Student: The target is a cellulose binding domain-containing protein from Streptomyces.

Target sequence: MTGLTAGTAYTFAVYARDAAGNRSPRSAPVNITTEDTPGGTCSVVHRATNEWPGGFQGEIVIRNTGTTAVNGWTLAFAFADGQTITNMWGGTPTQTGADVRVAAASYTAGIPAGGSVTVGFIGSKGATNTAPTAFTLNGGTCAAA

Starting antibody Fv: VH: QVQLQQPGTDLVKPGASVKLSCKASGYIKSSSQFHWVKQRPGQGLEWIGNIYLQYGETNQNEKFKNKATLTVDKSSSTAYMHLSSLTSEDSAVYYCAIYEFKNEYWGQGTTLTVSS VL: DIVMTQSQKFMSTSVGDRVSVTCKASQNVKSFVAWYQQKPGQSPKALIYSASYRYSGVPDRFTGSGSGTDFTLTISDVQSEDLTEYFCEQRYKFPYTFGGGTKLEIK

A model of the two together, with the target as the first chain:
């Protein structure tokens, strides 16, 4: 759990107190990461669809594997090989070093239950172009392909 | 361009089972999902469930929980729906569809007739 | 389950007219409504997603609007091929559910 909540996240209020002298058991570290069984309620695939010297075209498919719609999202991931994003459509990137955050565009912000949206981009690269495999969506860990 | 191929008709006896197929041709992403929809005259369209191509995860309409079992063969890009304990109420057109961002592809449907 | 209601089963119209097909959800589905066209003997064809966005290749005369519980598909400058059946669908929450359909007929 503990770690947890709720779906969990909230669990660190976790046994806070009840009216009758509720107690909190000794909690786990509050850095709980809510880990849903395998990959939570999202799944993300990132791939290069074209490559050339110094650059590549990328595609990111974000799938909502939960049972209700996602209304607004931020995607986060990291590049391993010094890649940078130069253009993006379907989202607005902010990149600091290896770390990338993508805010939804208006037309990609709604992801129906079980649905998906696609983000495309042009990136720079060196000799290697390892695709990211670890993603979060709105702070929740996603399954990778 | 994706095309979905379904058999046009299938005739089965009450009490039997049937396995309906939906084969995708053309480029299909590993992130794709197949949806199944039932249509009877006068009953409209009913969503049966979906299945994700990558790992075979499913979401199913509770109404069909004990009627339909969804599977997928990733290597052939083919989705299957197994319908069991067939009755005349299962006579319908069954569509498969692939939902993608800004695009949606539908098979032409299989007309299932359950008749003695 | 979320019930999608299309209160008019039939609507009469003429080529060149503007017609609106309505759909009401039994609870708030935000903007997660799709619209379909279905011609006799054919599979459904998706027209609109997320209440107001057209799928690729759908003519501009089809527009969707609404949010929450009340949704509308509007066909401007109706063509003879548009005189067929239309369904709404909510995709806010599983199971997806469809409206009962509205058939557009010649006046």
């Amino acid at each position: 759990m503990t770690g947890l909540t709720a779906g969990t996240a909230y669990t660190f209020a976790v046994y806070a107190r009840d009216a009758a002298g509720n107690r909190s058991p000794r909690s786990a570290p509050v850095n709980i990461t809510t880990e849903d069984t395998p990959g939570g309620t999202c799944s993300v695939v990132h791939r290069a669809t074209n490559e050339w010297p110094g650059g590549f075209q990328g595609e990111i498919v974000i799938r909502n594997t939960g049972t209700t719609a996602v209304n607004g999202w931020t995607l986060a991931f990291a590049f391993a090989d010094g890649q940078t994003i130069t253009n993006m459509w379907g989202g607005t990137p902010t990149q600091t070093g290896a770390d990338v955050r993508v805010a939804a565009a208006s037309y990609t912000a709604g992801i129906p239950a079980g649905g998906s949206v696609t983000v495309g981009f042009i990136g720079s690269k060196g000799a290697t172009n390892t695709a990211p495999t670890a993603f979060t969506l709105n702070g929740g860990t996603c399954a990778a392909a | 361009q994706v095309q979905l191929q379904q058999p046009g008709t299938d005739l089965v006896k009450p009490g039997a089972s049937v396995k309906l197929s939906c084969k995708a041709s053309g480029y299909i992403k590993s992130s794709s999902q197949f949806h199944w929809v039932k249509q009877r005259p006068g009953q409209g369209l009913e969503w049966i469930g979906n299945i994700y191509l990558q790992y075979g995860e499913t979401n199913q309409n509770e109404k069909f929980k004990n009627k339909a079992t969804l599977t997928v063969d990733k290597s052939s890009s083919t989705a299957y729906m197994h319908l069991s304990s067939l009755t005349s109420e299962d006579s319908a057109v069954y569509y498969c569809a692939i939902y993608e961002f800004k695009n949606e592809y539908w098979g032409q449907g299989t007309t299932l007739t359950v008749s003695s | 389950d979320i019930v999608m209601t299309q209160s008019q089963k039939f609507m009469s119209t003429s080529v060149g007219d503007r017609v609106s097909v309505t759909c009401k959800a039994s609870q708030n589905v935000k903007s997660f409504v799709a619209w379909y066209q279905q011609k006799p003997g054919q599979s459904p064809k998706a027209l609109i997603y997320s209440a107001s966005y057209r799928y690729s290749g759908v003519p501009d005369r089809f527009t969707g609007s609404g949010s929450g519980t009340d949704f509308t598909l509007t066909i401007s400058d109706v063509q003879s091929e548009d005189l067929t059946e239309y369904f709404c669908e909510q995709r806010y929450k599983f199971p997806y559910t469809f409206g009962g359909g509205t058939k557009l007929e010649i006046k």

Tutor: All structures and changes in binding here are computed, and none has been checked by measurement.

Student: Numbering each chain sequentially, the first step combines light F94L and Y96F in CDR-L3. Phe94 rests on the target's Thr67, Ala113 and Gly114, with a backbone hydrogen bond to Thr67. Tyr96 touches Ala113 and hydrogen-bonds to its backbone. What happens?

Tutor: The predicted loss is large, and no reliable pose emerges. Phenylalanine lacks tyrosine's hydrogen-bonding hydroxyl and leucine lacks a flat ring, so either mutation could be responsible.

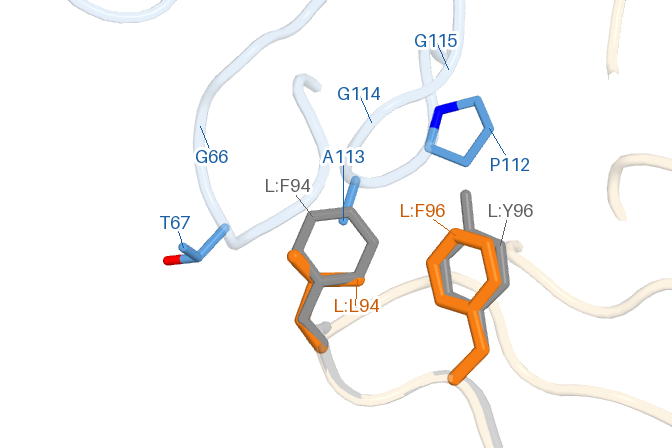
Light F94L and Y96F overlaid on the earlier pose near Thr67, Ala113 and Gly114, with old side chains gray, new ones orange and target residues blue. Here and below, any dashes link polar atoms that lie close in one sampled model; only those that persist from model to model count as bonds in the text.

Student: What about light Y92S? Tyr92 lies against the target's Ala69, and their backbones share a hydrogen bond.

Tutor: It comes out far behind the starting design in the prediction, with no trustworthy placement. Serine could make the same backbone bond, which suggests the ring matters, for packing or for shaping CDR-L3.

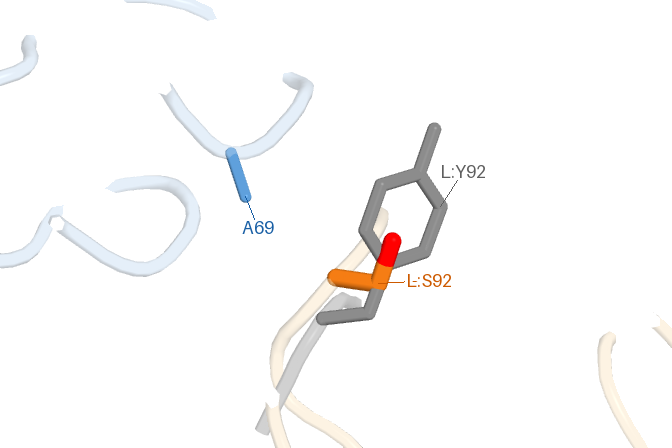
Light Y92S beside target Ala69.

Student: Light F32W changes the CDR-L1 ring that sits against target loop residues Ala69, Asn71, Gly110, Ile111 and Pro112. How does it fare?

Tutor: The calculation strongly disfavors it and cannot settle on a pose. Phenylalanine may fit these loops too closely to leave room for tryptophan.

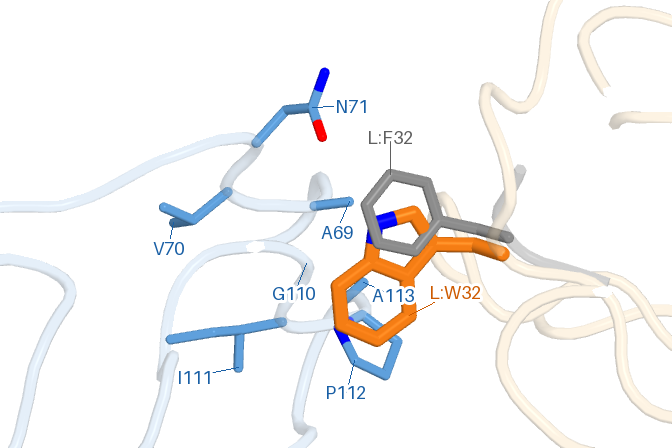
Light F32W overlaid on the earlier pose near target Ala69, Asn71 and Gly110 to Pro112.

Student: Heavy K29F, in CDR-H1, replaces a lysine that forms a salt bridge with the target's Glu59. What follows?

Tutor: A predicted gain, making this the current lead. Phe29 settles on the target's strand residues Val45 and Val61. Heavy Gln33, Tyr52 and Phe101 add packing on Gly114, Thr65 and Ser116 respectively, while light Phe94 leaves Gly114. Covering the valines is probably worth more than a salt bridge competing with water.

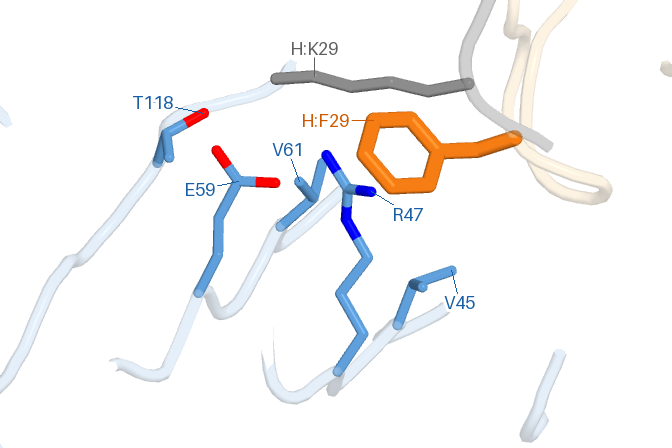
Heavy K29F with target Val45, Glu59 and Val61.

Student: And heavy N59K in CDR-H2, where the asparagine only grazes the target's Thr67?

Tutor: The predicted effect is negative. Lysine does reach Thr67, and heavy Phe29 picks up Arg47, but heavy Ser31 loses a backbone hydrogen bond to the target's Arg63. The added packing may not repay that loss.

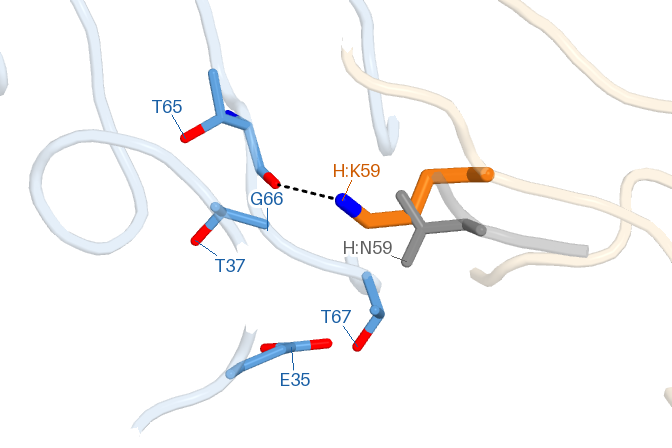
Heavy N59K near target Thr65, Gly66 and Thr67.

Student: Light F32L puts leucine where the current lead's ring touches the target's Ala69, Gly110, Ile111 and Pro112. What does the prediction say?

Tutor: It comes out behind. The pose shifts, taking Leu32 to the target's Thr141 and Ala143, and heavy residues 29, 31 and 33 lose contacts with Val61, Arg63 and Gly114. Being hydrophobic seems insufficient here; the ring's shape may hold the antibody in place.

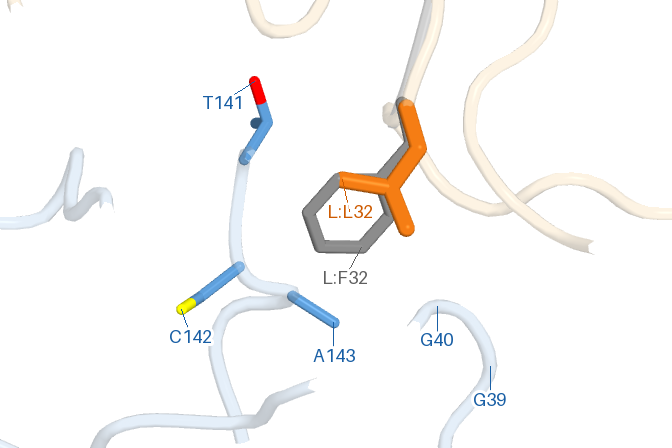
Light F32L near target Thr141 and Ala143, with the old binder overlaid on the new pose.

Student: Suppose light F32P comes with light S50G. Phe32 has those same loop contacts, and Ser50 in CDR-L2 just brushes the target's Gly110.

Tutor: The pair falls far behind in the prediction, without a dependable pose. Proline removes the aromatic ring and constrains the backbone, while glycine adds flexibility. Their effects cannot be separated.

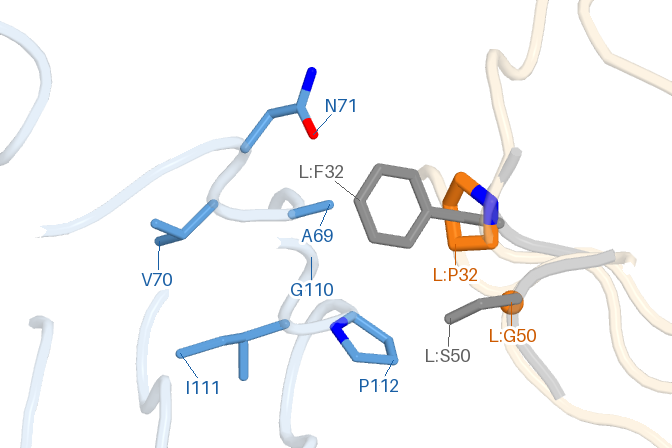
Light F32P and S50G overlaid on the earlier pose near target Ala69 and Gly110 to Pro112.

Student: What about light F94V? In the current lead, Phe94 packs against the target's Thr67 and Ala113 and bonds to Thr67 through the backbone.

Tutor: The calculation disfavors it. Valine keeps the backbone bond and Ala113 but loses the packing on Thr67, and the pose moves. The heavy chain trades contacts: Gln33, for instance, bonds to the target's Ser116 instead of Gly114, and Ser31 lets go of Arg63. The ring probably bridges the two target loops better.

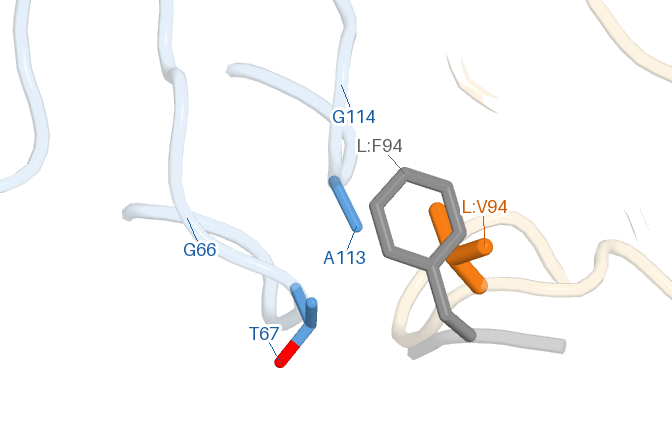
Light F94V with target Thr67, Ala113 and Gly114.

Student: Another step pairs heavy F29L with light R54Y. Phe29 covers the target's Val45 and Val61, while Arg54 in CDR-L2 has no lasting target contact. What is the result?

Tutor: The predicted effect is positive, and both mutations join the current lead. Leu29 keeps Val61, light Tyr54 makes no stable contact, and heavy Gln54 now touches the target's Ala145. Leucine appears adequate for the hydrophobic patch, but the contacts do not show which mutation helps.

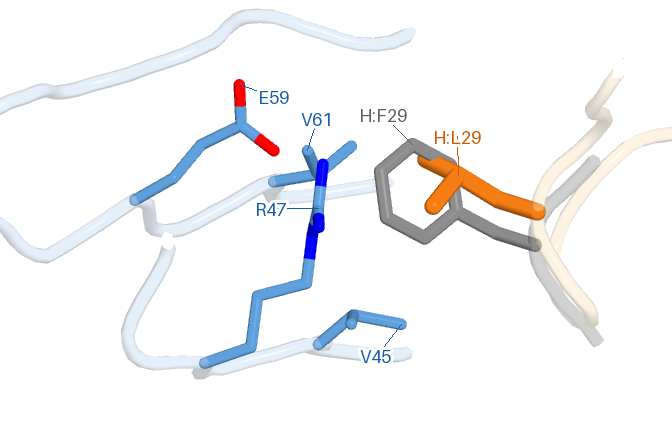
Heavy F29L with target Val45 and Val61.

Student: Heavy Y99D changes a CDR-H3 tyrosine that scarcely meets the target's Arg63. How does that go?

Tutor: It comes out ahead in the prediction and becomes the current lead. Asp99 forms both a salt bridge and a backbone hydrogen bond with Arg63. A short acidic side chain likely suits this spot by giving the arginine a charged partner.

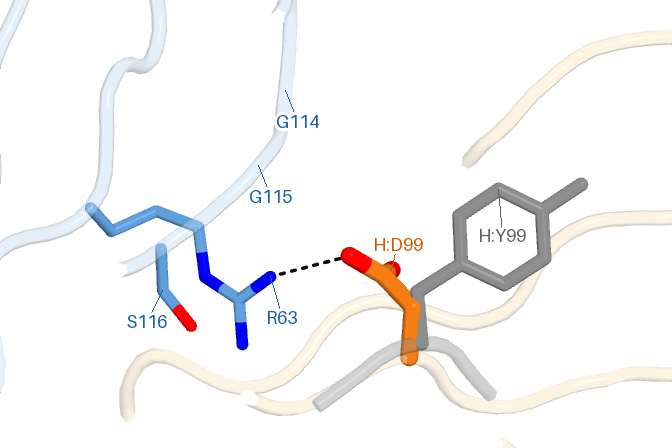
Heavy Y99D with target Arg63 and Gly114 to Ser116.

Student: What of heavy Y52K with heavy F101R? Tyr52 in CDR-H2 leans on the target's Arg63 and Thr65. Phe101 in CDR-H3 spans Tyr107, Thr108, Ser116, Val117 and Thr118.

Tutor: That brings a large predicted loss. The pose shifts, neither new residue holds a contact, and heavy Gln33 stops packing on Gly114. Flexible, charged chains probably replace the rings poorly, and lysine might repel Arg63, though neither mutation is isolated.

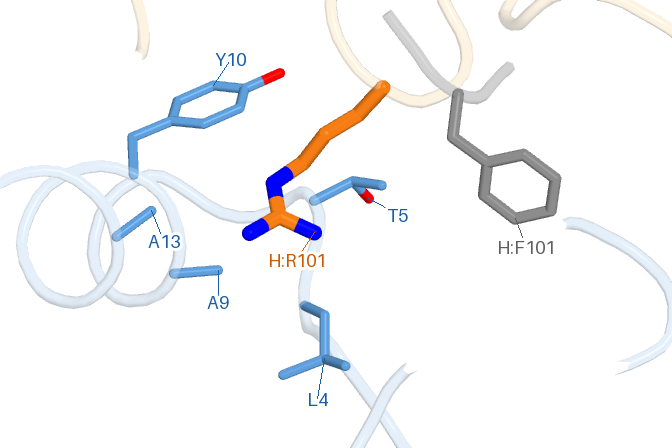
Heavy F101R near target Leu4, Thr5 and Tyr10, with the old binder overlaid on the new pose.

Student: Consider heavy Q33N with light R91K. Gln33 touches the target's Gly114 and hydrogen-bonds to its backbone. Arg91 rests on Pro112 and shares a backbone bond with Ala113.

Tutor: The calculation favors the pair, which enters the current lead. Asn33 keeps the hydrogen bond without the packing, Lys91 preserves arginine's contacts, and heavy Phe101 loses Ser116. Similar chemistry survives in smaller side chains, but the contacts explain neither the gain nor its source.

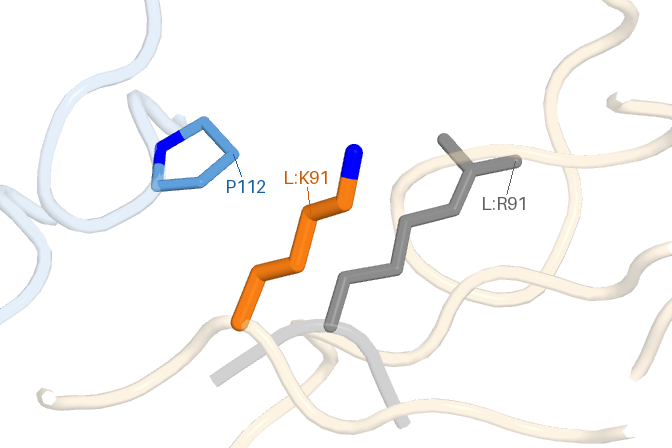
Light R91K beside target Pro112.

Student: And light Y96R, replacing the tyrosine that both packs against the target's Ala113 and bonds to its backbone?

Tutor: A predicted loss. Arginine retains the hydrogen bond but not the packing. Heavy Asp99 loses its salt bridge to Arg63, while heavy Glu100 gains one, and Glu100 and Phe101 bond to Ser116. The new polar contacts apparently fail to compensate, so the ring may matter alongside its hydroxyl.

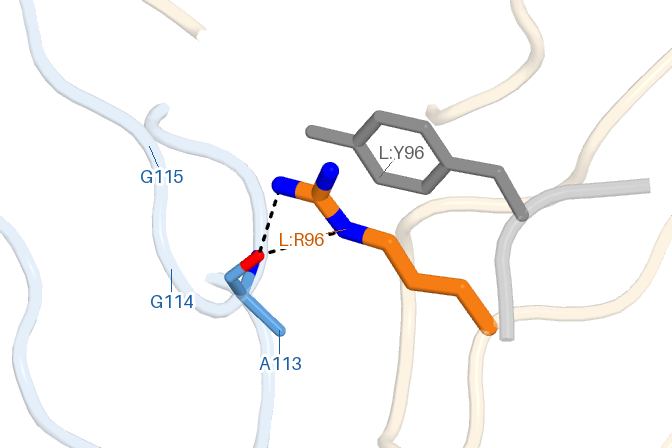
Light Y96R with target Ala113, Gly114 and Gly115.

Student: What happens with heavy S31Y and light F32V together? Ser31 has its backbone bond to the target's Arg63, and Phe32 sits on Ala69, Asn71 and Gly110 to Pro112.

Tutor: The predicted effect is strongly negative. The antibody adopts a different pose, with Tyr31 on the target's Thr74 and Asn138, and Val32 on Thr141 and Ala143. Leucine at light 32 lands there too, which points to the missing ring, although the bulky tyrosine may contribute.

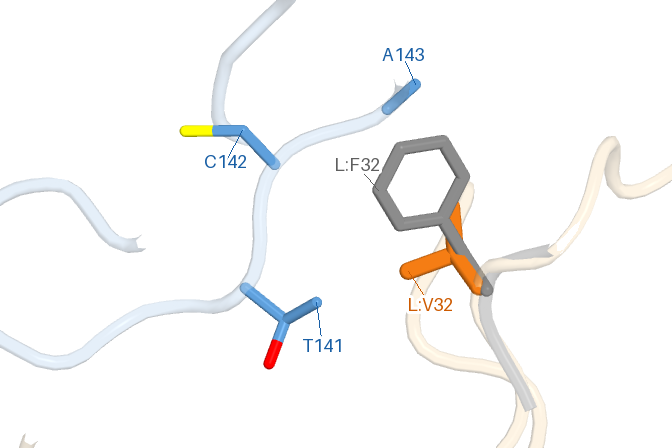
Light F32V near target Thr141 and Ala143, with the old binder overlaid on the new pose.

Student: Heavy D99Y restores tyrosine where aspartate has its salt bridge and backbone bond to the target's Arg63. How does it compare?

Tutor: It comes out far behind the current lead in the prediction. Tyr99 only skims the target's Ser116, and both links to Arg63 disappear, though heavy Tyr27 gains a hydrogen bond to Arg47. This reversal supports the inference that the charge pairing matters.

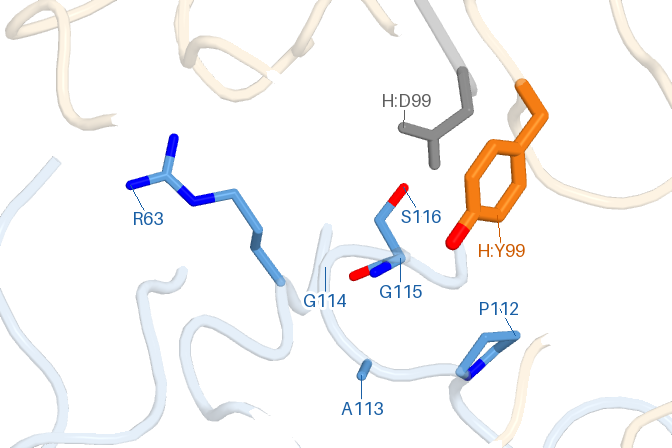
Heavy D99Y with target Arg63 and Pro112 to Ser116.

Student: Which design is best overall?

Tutor: The one carrying heavy K29L, Q33N and Y99D with light R54Y and R91K. Its predicted gain over the start is large, and its interface is modelled with confidence.

Final sequence: VH: QVQLQQPGTDLVKPGASVKLSCKASGYILSSSNFHWVKQRPGQGLEWIGNIYLQYGETNQNEKFKNKATLTVDKSSSTAYMHLSSLTSEDSAVYYCAIDEFKNEYWGQGTTLTVSS VL: DIVMTQSQKFMSTSVGDRVSVTCKASQNVKSFVAWYQQKPGQSPKALIYSASYYYSGVPDRFTGSGSGTDFTLTISDVQSEDLTEYFCEQKYKFPYTFGGGTKLEIK

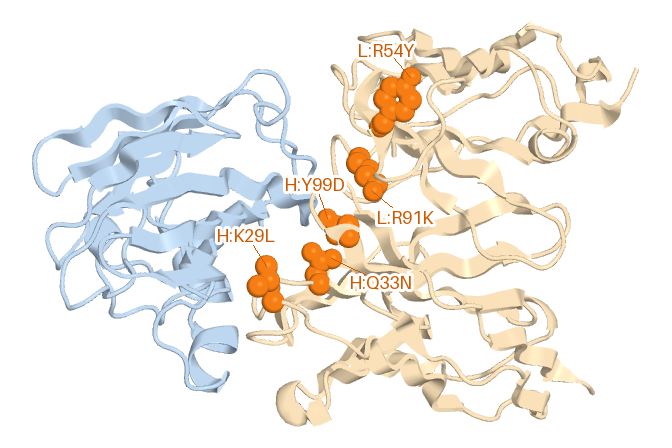
The whole final complex, target pale blue and binder pale orange, with side chains that differ from the start as orange spheres.

Student: So what does this target want from a binder?

Tutor: On the target's strands, the predictions favor a hydrophobic residue at heavy 29 over Val61 and aspartate at heavy 99 facing Arg63. The favored designs also keep an amide at heavy 33 bonded to Gly114, heavy Tyr52 against Arg63 and Thr65, and heavy Phe101 across Tyr107 and Val117, though the evidence there comes from paired mutations.

On the target loops spanning Thr67 to Asn71 and Gly110 to Ala113, they favor the original light-chain aromatics: Phe32, Tyr92, Phe94 and Tyr96. These combine packing with hydrogen bonds to the target's backbone at Thr67, Ala69 and Ala113, joined by light Lys91 at Pro112 and Ala113.

The predictions argue against shrinking those rings, enlarging light Phe32, swapping interface aromatics for positive charges, or putting lysine at heavy 59.